The target is the U-box domain of putative U-box domain-containing protein 46 from Arabidopsis thaliana.

Target sequence: EVPKEFICTLSNTIMIEPVIIASGQTYEKRYITEWLKHERTCPKTKQVLSHRLWIPNHLISDLITQWCLVNKYD

Starting nanobody, numbered sequentially along the chain: QVQLQESGGGLVQAGGSLRLSCAASGRVTSIYAAGWFRQAPGTEREFVAAIKTSRGTTYYADSVKGRFTISIDKAKNTVYLQMNSLKPEDTAVYYCAALEILGGGRLKFYWGQGTQVTVSS

The two are predicted to dock like this:
């Protein structure tokens, strides 16, 4: 029962390195960086992005890590 | 691929302190987080504290916040749990744990053998 908010909508897996892109959406880093090599859009919103930069989403990362530890996920 | 060995458990009076150590060996470079869980008789093993190896971010169960401190010595591949202001309800077997992130978003826990901590009133 992984919270839906912890799952990357691009990869459908739990996010280990969540990052925020220009649309405000959060994705697993390795999948969104590959997407952005070939696309300039947000996968979820279809918004054309103003830039291809990303920043770490430490809040979500810490919530996911804590959830995994508490639940002994896997 | 990763072996964990705890030490430092024992008997202590309420209000006292203990320091647990967990030495890791094997393929330790893949470890994402390391920490401690505990299990009292008749209960499930519960999370106590953990530290991320990359950023050093710490996580604590509410029941131990302010009393326990986790730290890591990367040169010795050793994780420490400083337990202060111990209470009888802290009595448990304490297990070192390490969390490896596998490919495809999968996780793997490694566990030590456990060390007994007993806090007398």

All structures and outcomes are computed, and none has been tested experimentally.

Replacing the binder's tyrosine 59 with leucine and leucine 107 with isoleucine likely makes it a much looser binder than the parent sequence. In CDR2, Tyr59 originally hydrogen-bonds to target Asp62 and lies against helical Thr65 and Leu69, while Leu107 in CDR3 meets target Ile16 and Cys68. The variant cannot be placed reliably, and neither replacement can be blamed alone.

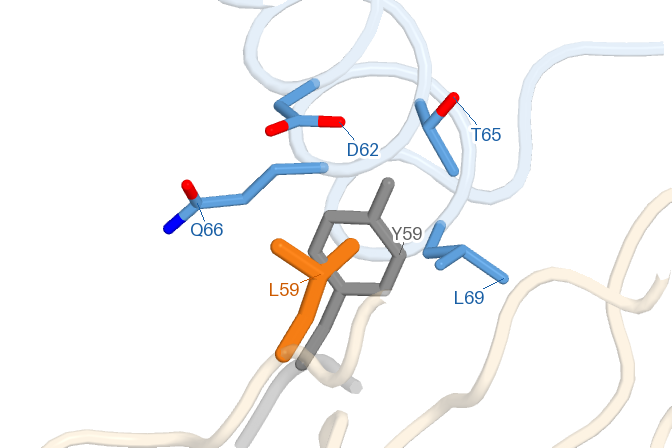
Binder tyrosine 59 (gray) to leucine (orange), with target Asp62, Thr65, Gln66 and Leu69 in blue. Only one of the repeated predictions is pictured each time, with dashes for its possible hydrogen bonds; some don't hold up in repeat predictions, and the text doesn't count them.

With isoleucine 101 to asparagine in CDR3, the variant likely ranks above the parent sequence. Both side chains touch target loop residue Ile16, and binder Arg55 gains a hydrogen bond to target His58. A polar amide may suit this spot near target Glu17. Asn101 is carried forward.

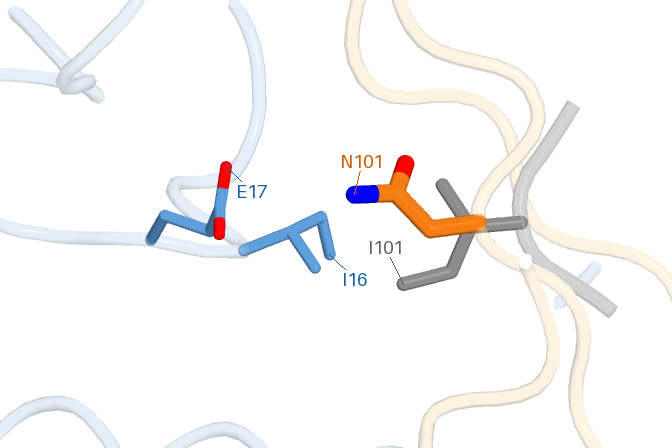
Isoleucine 101 to asparagine, with target Ile16 and Glu17.

The variant changing glycine 105 to glutamine is predicted to underperform the parent sequence by far. This CDR3 glycine only grazes target Thr13, Ile14 and Tyr73, whereas glutamine presses against Thr13, Glu28 and Tyr31. The loop may need glycine's small size or backbone freedom.

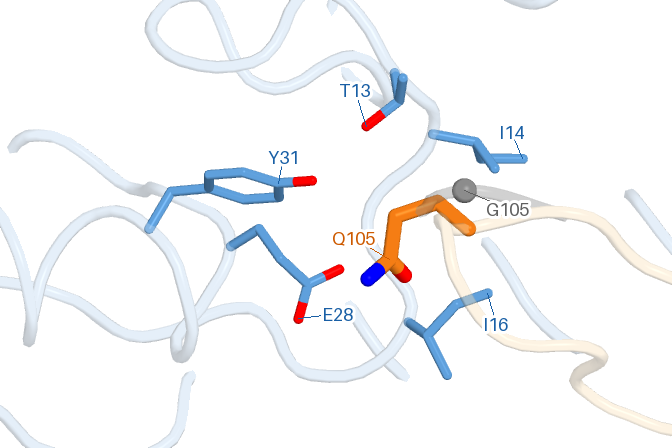
Glycine 105 to glutamine, with target Thr13, Glu28 and Tyr31.

Changing leucine 99 to arginine in CDR3 is expected to weaken binding. Leucine brushes target Leu69; arginine rests against it, hydrogen-bonds to the Tyr73 backbone and forms a salt bridge with Asp74. Other contacts shift, with binder Tyr59 losing Leu69 and binder Phe109 losing Asp74. The new polar bonds may not repay the cost of placing a charge beside a hydrophobic patch.

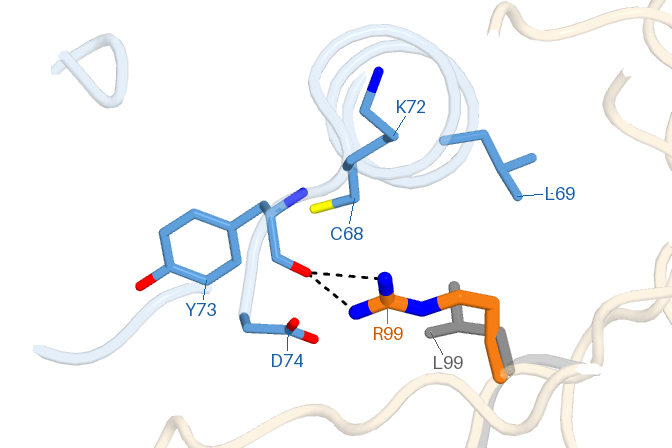
Leucine 99 to arginine, with target Leu69, Tyr73 and Asp74.

Replacing asparagine 101 with leucine likely gives a looser binder than the parent sequence. Contact with target Ile16 persists, so the contacts do not explain the decline. Both leucine and isoleucine trail asparagine, suggesting a preference for polarity here.

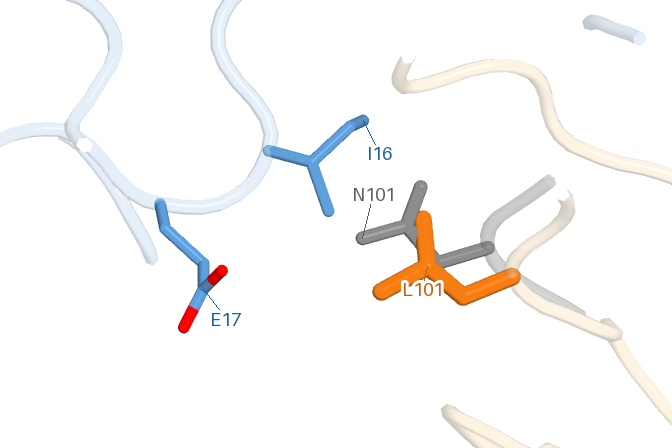
Asparagine 101 to leucine, with target Ile16 and Glu17.

With tyrosine 32 to serine and tyrosine 59 to leucine, the variant likely ranks far below the parent sequence. Tyr32 in CDR1 had leaned on target Ile16 and Thr65, and Tyr59 had covered Asp62, Thr65, Gln66 and Leu69. No dependable binding arrangement emerges. Leu59 is shared with the first variant, which makes it suspect without isolating it.

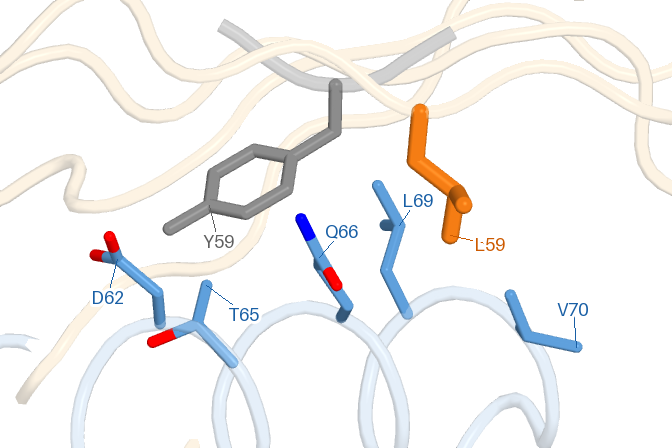
Tyrosine 59 to leucine, with target Asp62, Thr65, Gln66 and Leu69.

The variant changing tyrosine 59 to phenylalanine is predicted to outperform the parent sequence. The ring still covers target Asp62, Thr65, Gln66 and Leu69, although its hydrogen bond to Asp62 disappears, as does that between binder Arg55 and target His58. The flat aromatic surface apparently matters more than the hydroxyl. Phe59 is retained.

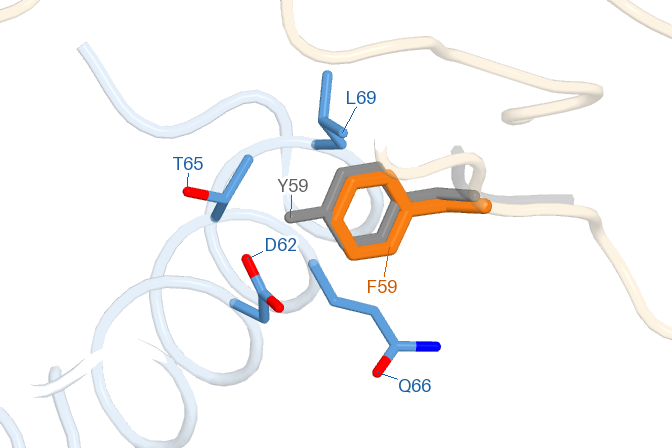
Tyrosine 59 to phenylalanine, with target Asp62, Thr65, Gln66 and Leu69.

Changing tyrosine 32 to valine and phenylalanine 59 to alanine is expected to weaken binding greatly. The pair removes the ring against target Ile16 and Thr65 and the ring along the Asp62 to Leu69 stretch. The variant's position on the target is uncertain, and the two effects cannot be separated.

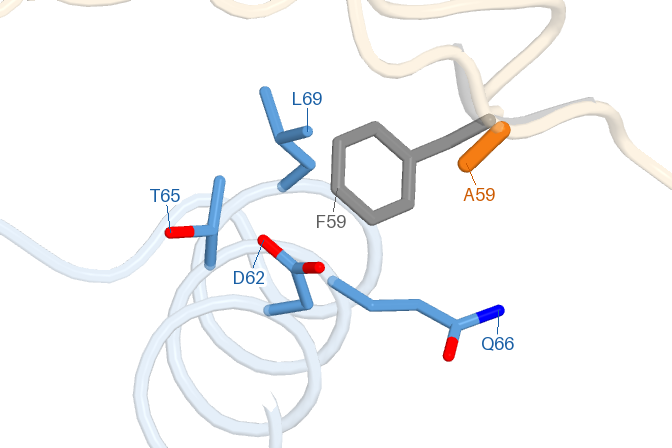
Phenylalanine 59 to alanine, overlaid on the earlier design's pose, with target Asp62, Thr65, Gln66 and Leu69.

Replacing tyrosine 32 with isoleucine and lysine 108 with arginine likely gives a tighter binder than the parent sequence. Ile32 gives up target Thr65 and only skims Ile16, while CDR3 residue 108 remains at the fringe of target Asp74. Binder Ala33 and Leu99 now settle against target Leu69, suggesting a closer fit there. Neither replacement can be credited alone, and both are kept.

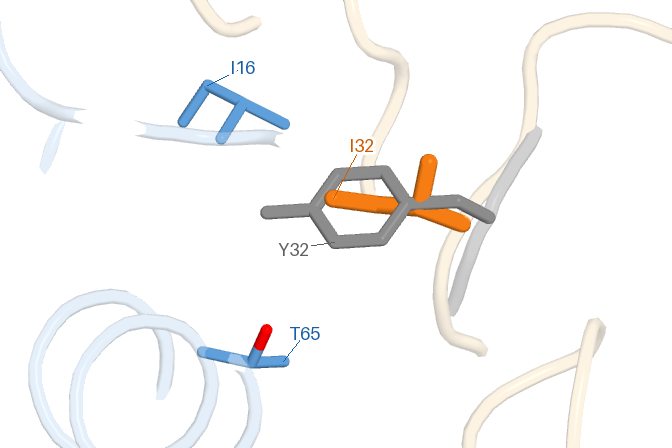
Tyrosine 32 to isoleucine, with target Ile16 and Thr65.

With phenylalanine 59 to tyrosine and asparagine 101 to valine, the variant likely ranks far below the parent sequence. The restored tyrosine meets target Thr65, Gln66 and Leu69 but misses Asp62, and valine keeps the Ile16 contact. The result agrees with the earlier preferences at both positions, though each one's share is unknown.

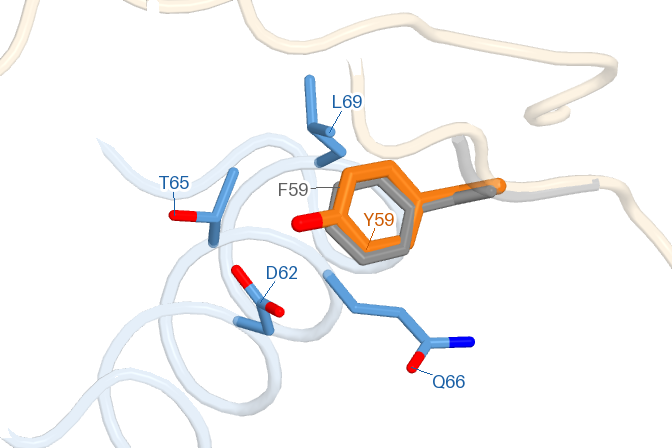
Phenylalanine 59 to tyrosine, with target Asp62, Thr65, Gln66 and Leu69.

The variant changing phenylalanine 59 to asparagine is predicted to fall far short of the parent sequence. Asparagine reaches only target Gln66, leaving Asp62, Thr65 and Leu69. Binder Phe47 also loses Leu69, and binder Leu107 and Phe109 lose target Asp74. This single replacement suggests that the ring helps seat the wider interface.

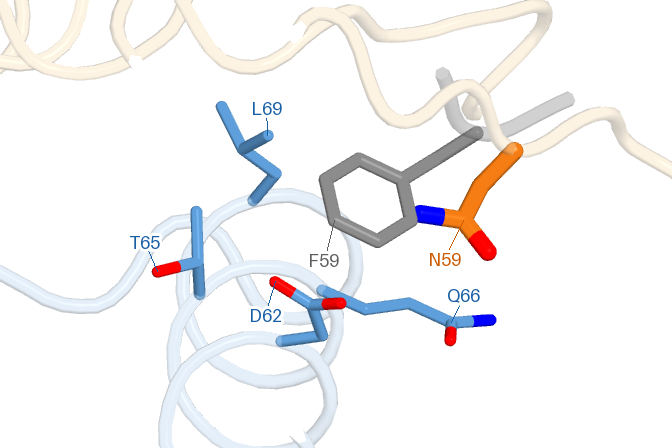
Phenylalanine 59 to asparagine, with target Asp62, Thr65, Gln66 and Leu69.

Changing glycine 104 to tyrosine in CDR3 is expected to leave binding about as it is. Glycine sits marginally against target Thr13 and Tyr31, while tyrosine lies along Arg30 and hydrogen-bonds to it. Binder Phe59 loses target Thr65 and binder Leu107 loses target Asp74, possibly offsetting the gain. Gly104 stays.

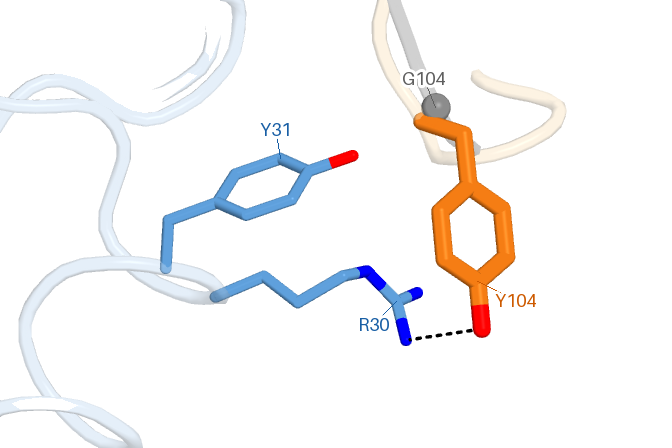
Glycine 104 to tyrosine, with target Arg30 and Tyr31.

Replacing phenylalanine 59 with serine and glycine 105 with asparagine likely gives a far looser binder than the parent sequence. The ring on the target helix is lost, and a side chain appears where glycine had skimmed target Thr13 and Ile14. No trustworthy complex is obtained. Given the earlier single replacements, either could be responsible.

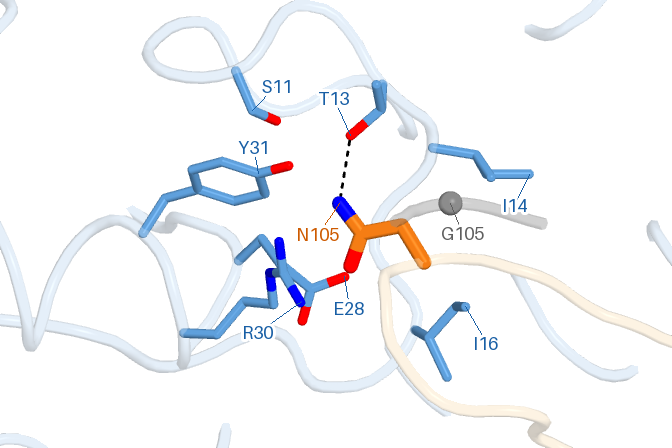
Glycine 105 to asparagine, with target Thr13, Ile14, Glu28 and Tyr31.

With lysine 52 to arginine and phenylalanine 59 to valine, the variant likely ranks far below the parent sequence. In CDR2, arginine preserves lysine's hydrogen bond to target Ser61, salt bridge with Asp62 and contact with Thr65. Valine keeps only target Gln66, making it the more plausible cause, though it is not tested alone.

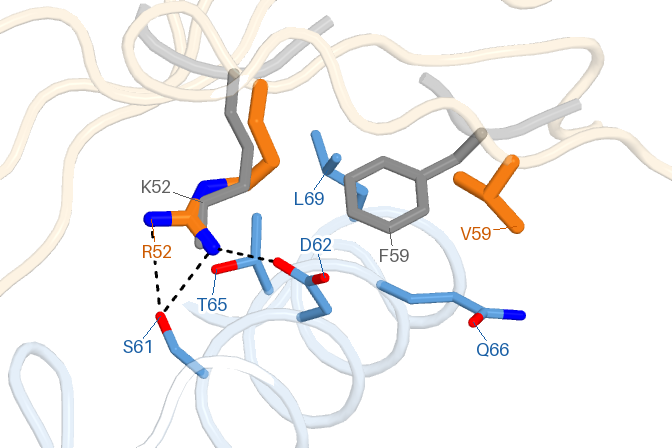
Lysine 52 to arginine and phenylalanine 59 to valine, with target Ser61, Asp62, Thr65 and Gln66.

The variant changing phenylalanine 59 to proline is predicted to perform much worse than the parent sequence, and its docking is unresolved. Proline probably cannot span target Asp62 to Leu69 as phenylalanine does, and it may also distort the binder's backbone.

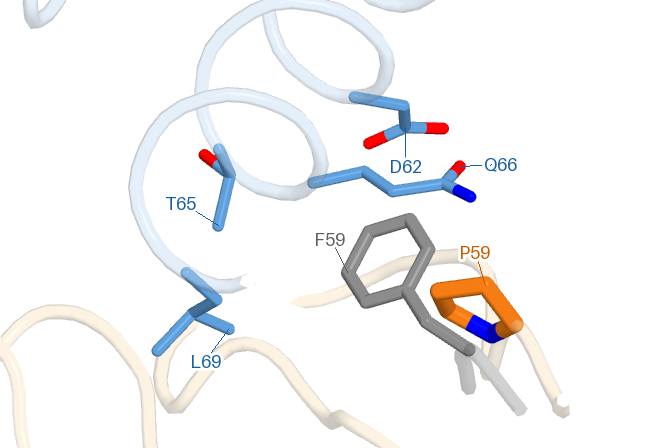
Phenylalanine 59 to proline, with target Asp62, Thr65, Gln66 and Leu69.

Changing arginine 55 to histidine and threonine 57 to asparagine, both in CDR2, is expected to weaken binding. Histidine scarcely reaches target His58, against which arginine had rested. Asn57 keeps threonine's contact with target Asp62 and adds a hydrogen bond, but binder Phe59 loses target Thr65. The lost contacts may outweigh that bond, though the replacements are not separated.

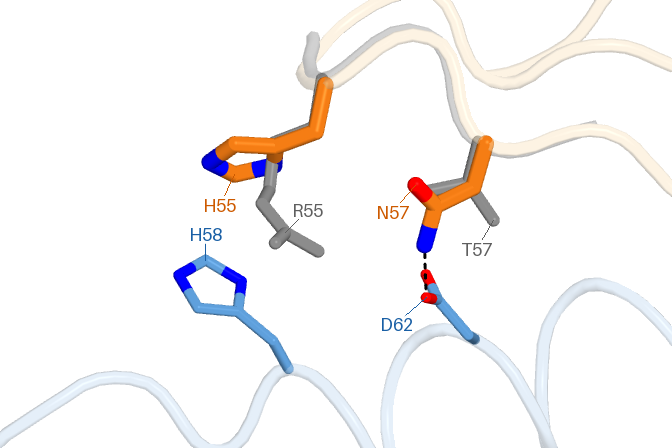
Arginine 55 to histidine and threonine 57 to asparagine, with target His58 and Asp62.

The best design carries Ile32, Phe59, Asn101 and Arg108. It is predicted to bind far better than the starting nanobody, with a confidently modelled interface.

Final sequence: QVQLQESGGGLVQAGGSLRLSCAASGRVTSIIAAGWFRQAPGTEREFVAAIKTSRGTTFYADSVKGRFTISIDKAKNTVYLQMNSLKPEDTAVYYCAALENLGGGRLRFYWGQGTQVTVSS

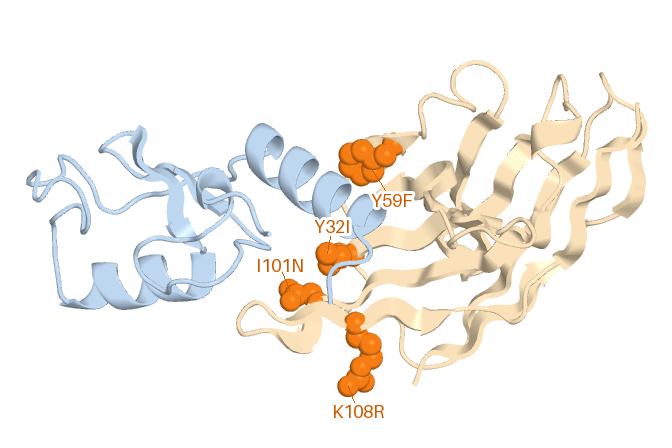
The final complex, with the target pale blue, the binder pale orange and side chains differing from the start as orange spheres.

The predictions favor a hydrophobic surface around target Leu69, supplied by binder Ala33, Phe37, Phe47, Ala50, Phe59, Leu99 and Phe109. At position 59 they prefer phenylalanine to tyrosine, and every non-aromatic variant fares far worse. Target Lys72 is flanked by binder Phe37, Phe109 and Trp111 and held by a backbone hydrogen bond involving Arg45, although these positions are not varied.

Toward the other end of the target helix, the modelled interface pairs the binder's positively charged Lys52 with target Ser61 and Asp62, and rests binder Arg55 against target His58. Beside target Ile16, the predictions favor polar Asn101 over aliphatic residues, with Leu107 providing hydrophobic contact. Ile32 and Arg108 are supported only as a pair. The predictions argue against losing the ring at 59, enlarging Gly105 or placing arginine at 99, and an added hydrogen bond or salt bridge is no assurance of improvement when packing is lost elsewhere.